# Editing a minibinder against a Pseudomonas DUF3077 protein

How do you grip a surface that is mostly greasy helix, edged with charges and flanked by a loop? Nonpolar side chains need partners of matching shape, while exposed backbone needs hydrogen bonds from either water or the binder. That is the problem posed by this site on a DUF3077 domain-containing protein from Pseudomonas, approached here with an 88-residue minibinder. Every structure and binding effect below is computed, and none is measured.

Target sequence: MGNEIPADHGQLGWTVGACTFMEGATKGTRLFRVEPGNCANHAMEQASVLLDSARRASFIGVMDNEPVLVWASHYLSDMAKALMDDAHMGILKKV

Starting binder: DDDDDDDDEYDEFLVKIAMILAPVAYRLYKAYKESGENDLLKKQLKILLKVLAALIKKSNKIPEAMKKIKKIVDPDFVEVIEEALEEV

Predicted starting complex, target first:
Amino acid sequence: MGNEIPADHGQLGWTVGACTFMEGATKGTRLFRVEPGNCANHAMEQASVLLDSARRASFIGVMDNEPVLVWASHYLSDMAKALMDDAHMGILKKV
Amino acid sequence: DDDDDDDDEYDEFLVKIAMILAPVAYRLYKAYKESGENDLLKKQLKILLKVLAALIKKSNKIPEAMKKIKKIVDPDFVEVIEEALEEV
């Protein structure tokens, strides 16, 4: 058991900074990366908020024929997935 | 399609999404400019700007949303958003 750094949410692990989103100028590159060193629990909470917004936007977009809300859902879910995956990697790394 | 004062929760939801996407659009804009106006980034920026502008316009809270956006992006990008608002 190594030194545990105090964390504000129970020390579940930290984001590792490996997950990315949004295609870059060069094929195979990305513009954004999850910031490393965030509490994994907090990152998962943020991912949940983003996903809920995406879920709601996709439903309204389809029901009201608003393609821009479907696009918004795409961006929000891309962010949520990257954040969730990165947090999960941090949790697994701790074990 | 019409403004409905009874639906402030929906309008605030649209502004919430816009505030999440605005810094993303701004960073994409900067990447586009730094790349020498790369065609792939241009296409992505065009889509994201349309989404952002449409969210702001549909919210019927343009002054409020733009006031918040001005605090976190350069004036050049504010003009880009304002042009996009005229097109949606």

Two binder helices, helix 1 and helix 2, meet the target. Each variant edits the incumbent, the leading design at that point, and is compared with it.

## N38L

Binder Asn38 sits in the loop between these helices, against target Ala25. What happens if it becomes leucine?

Prediction: Binding is expected to stay about the same, and the starting design remains the incumbent. Leu38 finds no lasting partner on the target, which suggests the original contact contributes little.

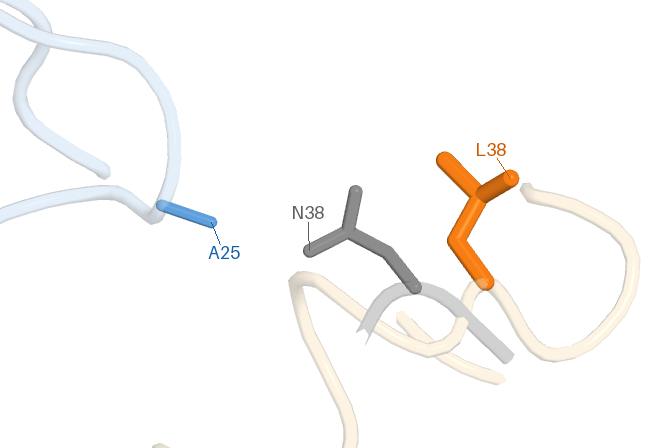
N38L near target Ala25, with the old side chain in gray, the new one in orange and target residues in blue. Here and below, any dashes link polar atoms that lie close in one sampled model; the description keeps to bonds found in a majority of the models.

## L40N

Binder Leu40, on helix 2, only grazes the target loop at Glu23, Gly24 and Ala25. How does asparagine compare?

Prediction: This variant is expected to be a stronger binder and becomes the incumbent, so L40N carries forward. Asn40 hydrogen-bonds to the backbone of target Gly24. A small amide probably suits exposed backbone better than a leucine with little to bury itself against.

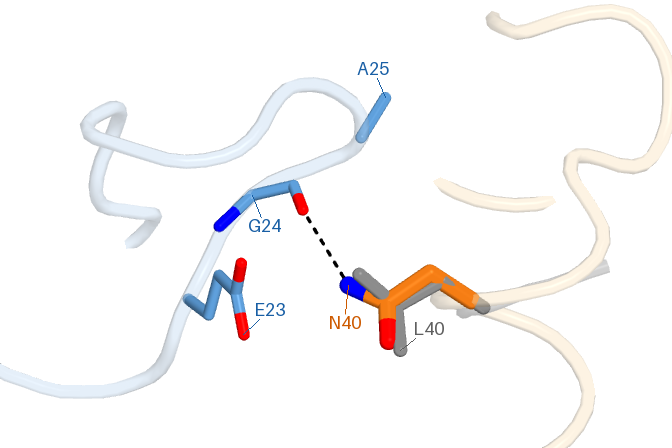
L40N beside target Glu23, Gly24 and Ala25.

## F13Y

On helix 1, binder Phe13 lies across target Ser53, Arg56, Ala57 and Ile60. What does adding a hydroxyl do?

Prediction: The edit is expected to hurt and is set aside. Tyr13 hydrogen-bonds to target Asp52 but leaves Ala57 and Ile60, and the salt bridge from binder Glu9 to target Arg56 disappears. The new bond may come at the price of a well-seated ring.

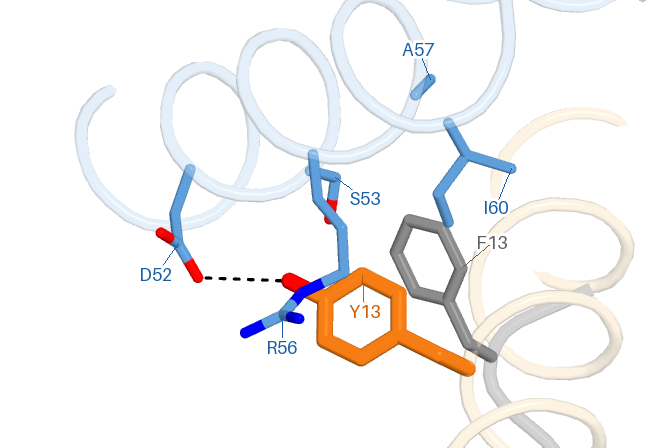
F13Y with target Asp52, Ser53, Arg56, Ala57 and Ile60.

## I47R

Binder Ile47, on helix 2, leans on target Trp71. What if it becomes a positively charged arginine?

Prediction: Little change in binding is expected, and the incumbent stays. Arg47 keeps the contact, plausibly because its long carbon stem can lie along the ring while its charge stays in water.

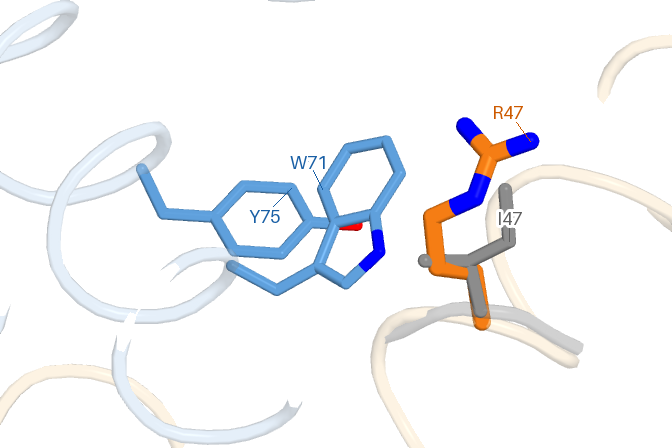
I47R near target Trp71 and Tyr75.

## V51A

Binder Val51, on helix 2, nestles among target Val68, Trp71 and Ala72. How does the smaller alanine fare?

Prediction: The variant is expected to be a much weaker binder and is dropped. Ala51 reaches only Val68, and binder Leu21 loses target Tyr75. Removing two methyl groups likely leaves a gap in the nonpolar center of the interface.

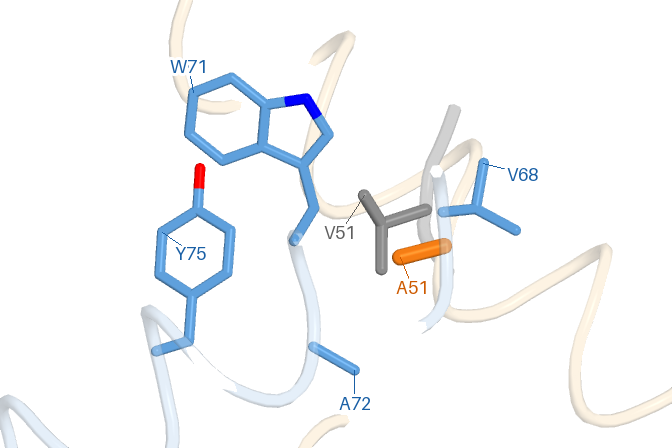
V51A with target Val68, Trp71, Ala72 and Tyr75.

## V51W and K58R

Binder Val51 touches target Val68, Trp71 and Ala72, while Lys58, farther along helix 2, forms a salt bridge with target Glu66. What follows from putting tryptophan at 51 and arginine at 58?

Prediction: Together they are expected to hurt badly, and neither is kept. The binder cannot be placed reliably on the target, so there are no new contacts to interpret. Tryptophan's bulk is a suspect, but this variant cannot separate the two edits.

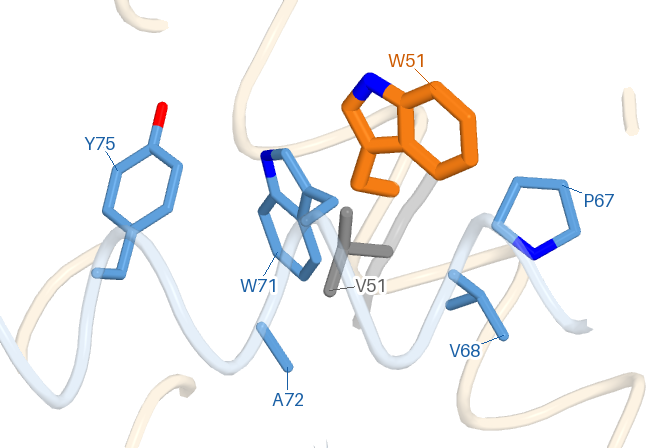
V51W with target Pro67, Val68, Trp71, Ala72 and Tyr75.

## Q44N and L55V

On helix 2, binder Gln44 hydrogen-bonds to the backbone of target Glu23, and Leu55 brushes target Leu69 and Ala72. What does shortening both do?

Prediction: A much weaker binder is expected, so the incumbent holds. Asn44 retains the hydrogen bond, and Val55 still skims Leu69. Binder Ile20 and Leu21 lose target Met79 and Tyr75, respectively, but these modest changes do not explain so large a drop.

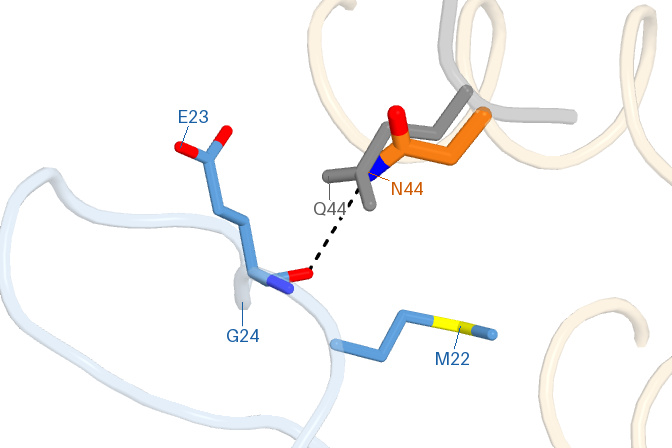
Q44N beside target Met22, Glu23 and Gly24.

## S35R and N40V

Binder Ser35, on helix 1, has only a glancing contact with target Ala25, while Asn40 bonds to the backbone of target Gly24. How do arginine at 35 and valine at 40 compare?

Prediction: The pair is expected to hurt and is discarded. Arg35 stays peripheral. Val40 rests against Ala25, but its side chain cannot hydrogen-bond, and binder Asn38 also loses a bond to that residue's backbone. This fits a preference for polar partners along the loop, though N40V is not isolated.

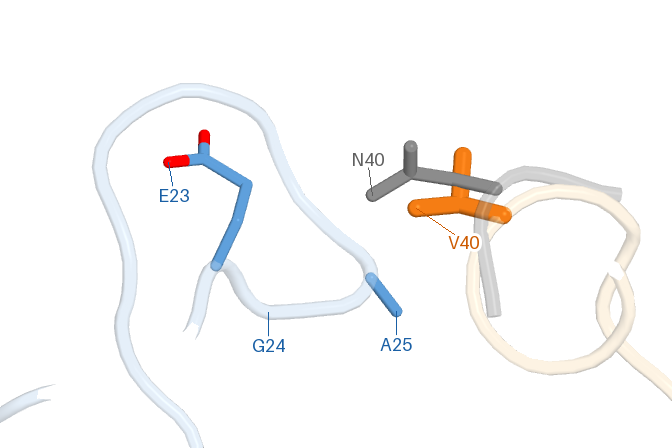
N40V beside target Glu23, Gly24 and Ala25.

## I47Q

Binder Ile47 rests against target Trp71. What about glutamine, which is polar but uncharged?

Prediction: The edit is expected to be roughly neutral and is not adopted. Gln47 still meets Trp71, as arginine does, suggesting a partly exposed position that accepts varied chemistry. Binder Ile20 and Leu21 lose target Met79 and Tyr75 here too, so those losses need not signal trouble.

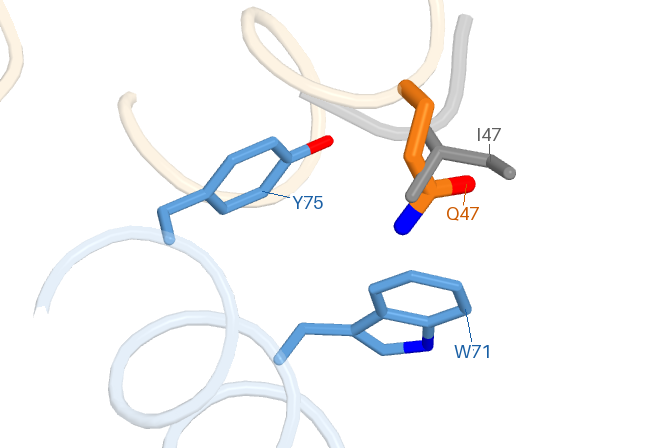
I47Q near target Trp71 and Tyr75.

## E9P and L41M

Binder Glu9, on helix 1, pairs with target Arg56, and Leu41, on helix 2, covers target Gly24 and Ala25. What happens with proline at 9 and methionine at 41?

Prediction: This variant is expected to be a far weaker binder and goes no further. Pro9 gives up the salt bridge and has no consistent target contact. Met41 keeps Ala25 but trades Gly24 for target Leu31. The missing charge pair, the changed fit at the loop, or both could be responsible.

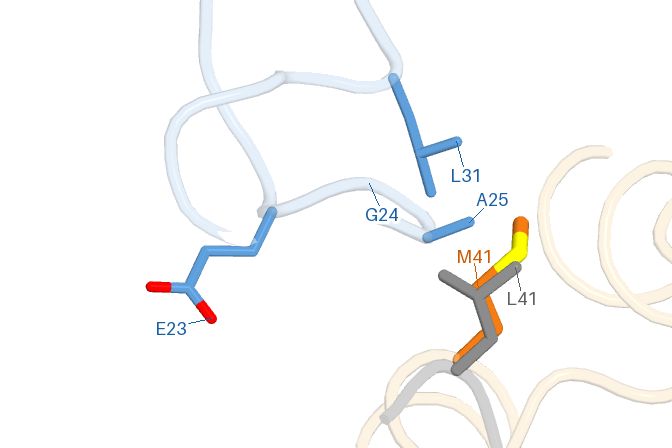
L41M with target Glu23, Gly24, Ala25 and Leu31.

## L14Y and L41I

Binder Leu14, on helix 1, makes slight contact with target Leu69 in the incumbent, and Leu41 lies over target Gly24 and Ala25. How do tyrosine at 14 and isoleucine at 41 perform?

Prediction: These edits are expected to hurt greatly and are left behind. Tyr14 engages Leu69 more fully, but Ile41 touches only Ala25, and binder Asn38 loses its backbone hydrogen bond there. Both replacements for Leu41 forfeit Gly24, hinting that leucine's shape matters, although each comes with a second edit.

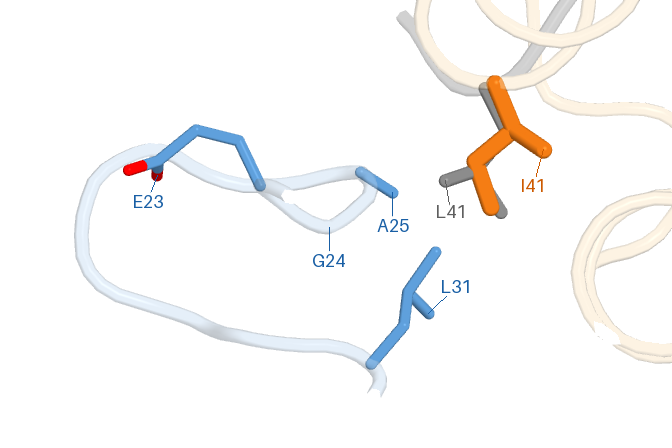
L41I with target Glu23, Gly24, Ala25 and Leu31.

## L55M

Binder Leu55 sits just within reach of target Leu69 and Ala72. What does a longer, more flexible methionine do?

Prediction: No real change in binding is expected, and the incumbent stands. Met55 settles against target Val68 and Leu69, while helix 1 loses contacts with target Met22, Tyr75 and Met79. The gains and losses may simply cancel.

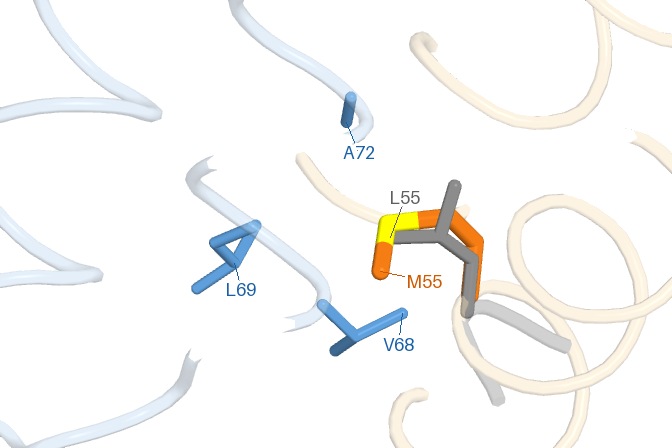
L55M near target Val68, Leu69 and Ala72.

## V51W

Binder Val51 occupies the space between target Val68, Trp71 and Ala72. What does tryptophan do there with Lys58 unchanged?

Prediction: By itself, the edit is expected to hurt severely, and it is rejected. Trp51 touches target Pro67, Val68 and Trp71 but loses Ala72, as alanine does. The ring is probably too large to sit where valine does, and it could account for the earlier result with K58R.

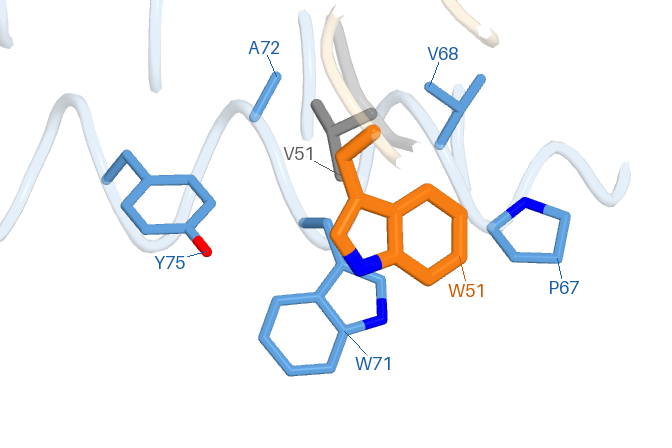
V51W among target Pro67, Val68, Trp71, Ala72 and Tyr75.

## L28Y and V51I

Binder Leu28, on helix 1, is only loosely in touch with target Met22 and Leu31, while Val51 meets target Val68, Trp71 and Ala72. What comes of tyrosine at 28 and isoleucine at 51?

Prediction: The variant is expected to be a stronger binder, and both edits enter the new incumbent. Tyr28 lies against target Met22, Glu23 and Leu31 and hydrogen-bonds to the Glu23 backbone, while binder Gln44 loses its bond there. Ile51 keeps Trp71 and Ala72 and extends to target Tyr75. A ring that can also bond to the loop and a modestly larger branched residue both look suitable, but the credit cannot be divided.

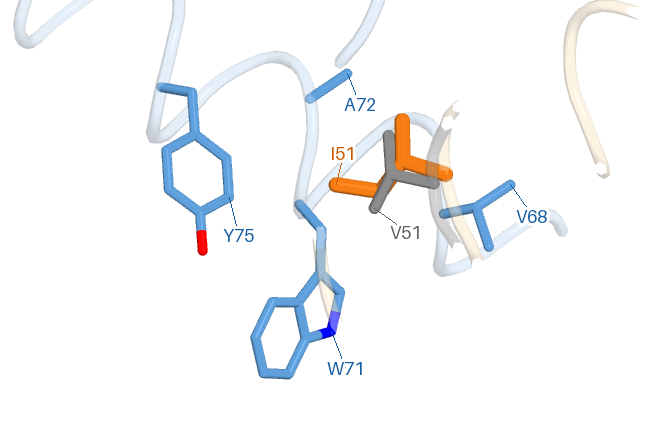
V51I with target Val68, Trp71, Ala72 and Tyr75.

## R27Q

Binder Arg27, on helix 1, runs along target Leu31 and Phe32. How does an uncharged glutamine compare?

Prediction: Binding is expected to be about equal, so Arg27 stays. Gln27 keeps only Phe32, which binder Tyr28 now touches as well. The positive charge seems unimportant beside these nonpolar residues.

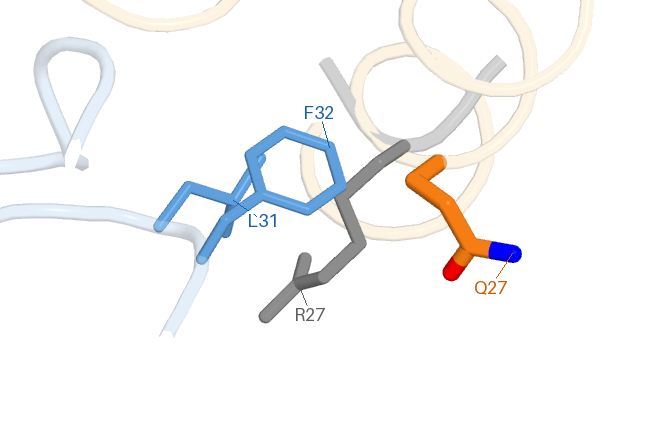
R27Q near target Leu31 and Phe32.

## I17F and Y28D

On helix 1, binder Ile17 contacts target Leu76, and Tyr28 meets target Met22, Glu23 and Leu31. What if they become phenylalanine and aspartate, respectively?

Prediction: A much weaker binder is expected, and the incumbent is retained. No dependable bound arrangement emerges, so any explanation is tentative. Phe17 might crowd the interface, or Asp28 might be poorly suited to nonpolar neighbors and the nearby negative charge of Glu23.

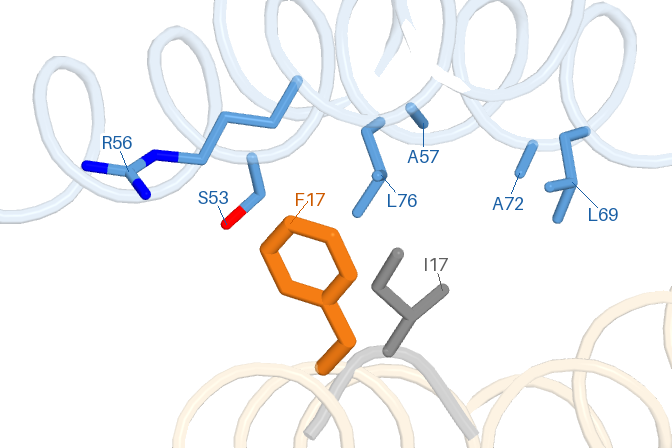
I17F with target Ser53, Arg56, Ala57, Leu69, Ala72 and Leu76.

## Y28M and I47M

Binder Tyr28 touches target Met22, Glu23 and Leu31 and bonds to the Glu23 backbone, while Ile47 now contacts target Trp71 and Tyr75. What does methionine at both positions do?

Prediction: The combination is expected to hurt and is not kept. Met28 retains only Leu31, and Met47 only Trp71. Binder Gln44 regains its bond to the Glu23 backbone, apparently without making up the difference. Since position 47 tolerates other edits, losing tyrosine is the likelier cause, though that remains an inference.

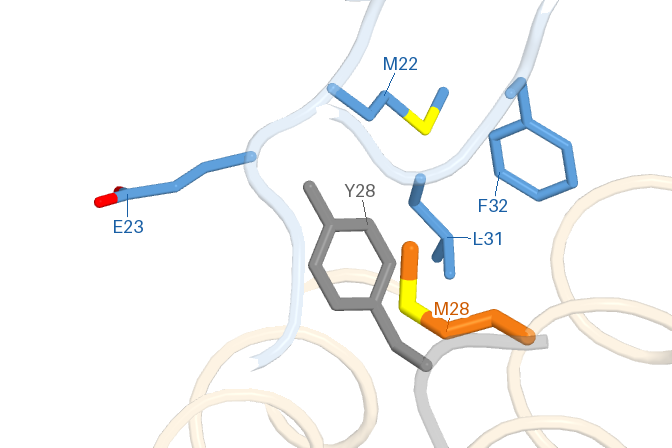
Y28M with target Met22, Glu23, Leu31 and Phe32.

## V24P and A54V

Binder Val24, on helix 1, touches target Met22 and Phe32, and Ala54, on helix 2, touches target Val68. How do proline at 24 and valine at 54 fare?

Prediction: Together they are expected to help, and this variant becomes the incumbent. Pro24 keeps both partners and adds target Met79, while Val54 offers Val68 a larger nonpolar surface. Binder Tyr10 gains a hydrogen bond to target Asp64, although binder Lys16 loses one to target Ser53. Proline often disrupts helices, but here it may fit snugly or adjust the helix's path. Neither edit is tested alone.

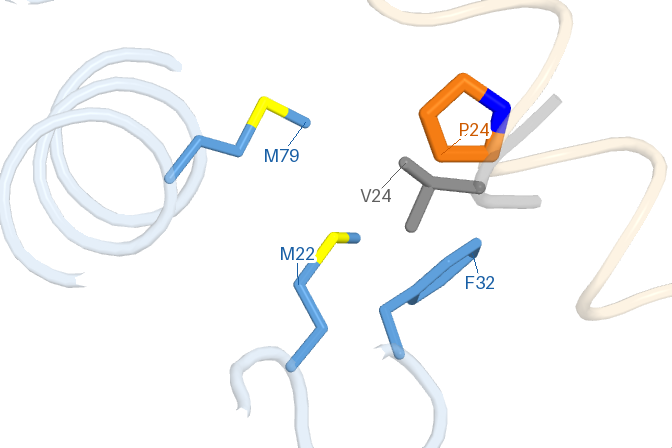
V24P with target Met22, Phe32 and Met79.

## The resulting design

The best design overall carries V24P, L28Y, L40N, V51I and A54V. It is expected to be a much stronger binder than the starting design, and its interface is modelled with confidence.

Final binder: DDDDDDDDEYDEFLVKIAMILAPPAYRYYKAYKESGENDNLKKQLKILLKILAVLIKKSNKIPEAMKKIKKIVDPDFVEVIEEALEEV

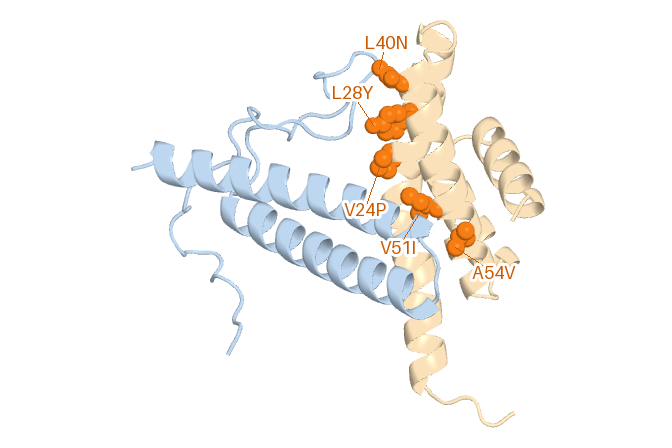
The whole final complex, with the target in pale blue, the binder in pale orange and side chains that differ from the start as orange spheres.

## What this target wants from a binder

Along the target's helices, the predictions favor nonpolar side chains of the right size. Binder position 51 suits valine or isoleucine against target Trp71 and Ala72, while alanine and tryptophan are both costly. Binder Phe13 is better left without a hydroxyl. Binder Ile17, Leu21, Leu48 and Val54 extend this surface across target Leu76, Tyr75 and Val68.

At the target's loop, the predictions favor packing combined with hydrogen bonds to backbone. Asparagine at binder position 40 has the most direct support, and it bonds to target Ala25 in the final model. Binder Tyr28, Pro24 and Leu41 also appear to suit this region, though that evidence comes from paired edits.

At the rim, the final model pairs binder Glu9 with target Arg56, and binder Tyr10 and Lys58 with target Asp64. Binder positions 27, 38, 47 and 55 each accept a substitution with little predicted effect. The predictions argue against underfilling or overfilling the center, stripping hydrogen-bonding groups from beside the loop, and gaining a polar contact at the expense of good packing.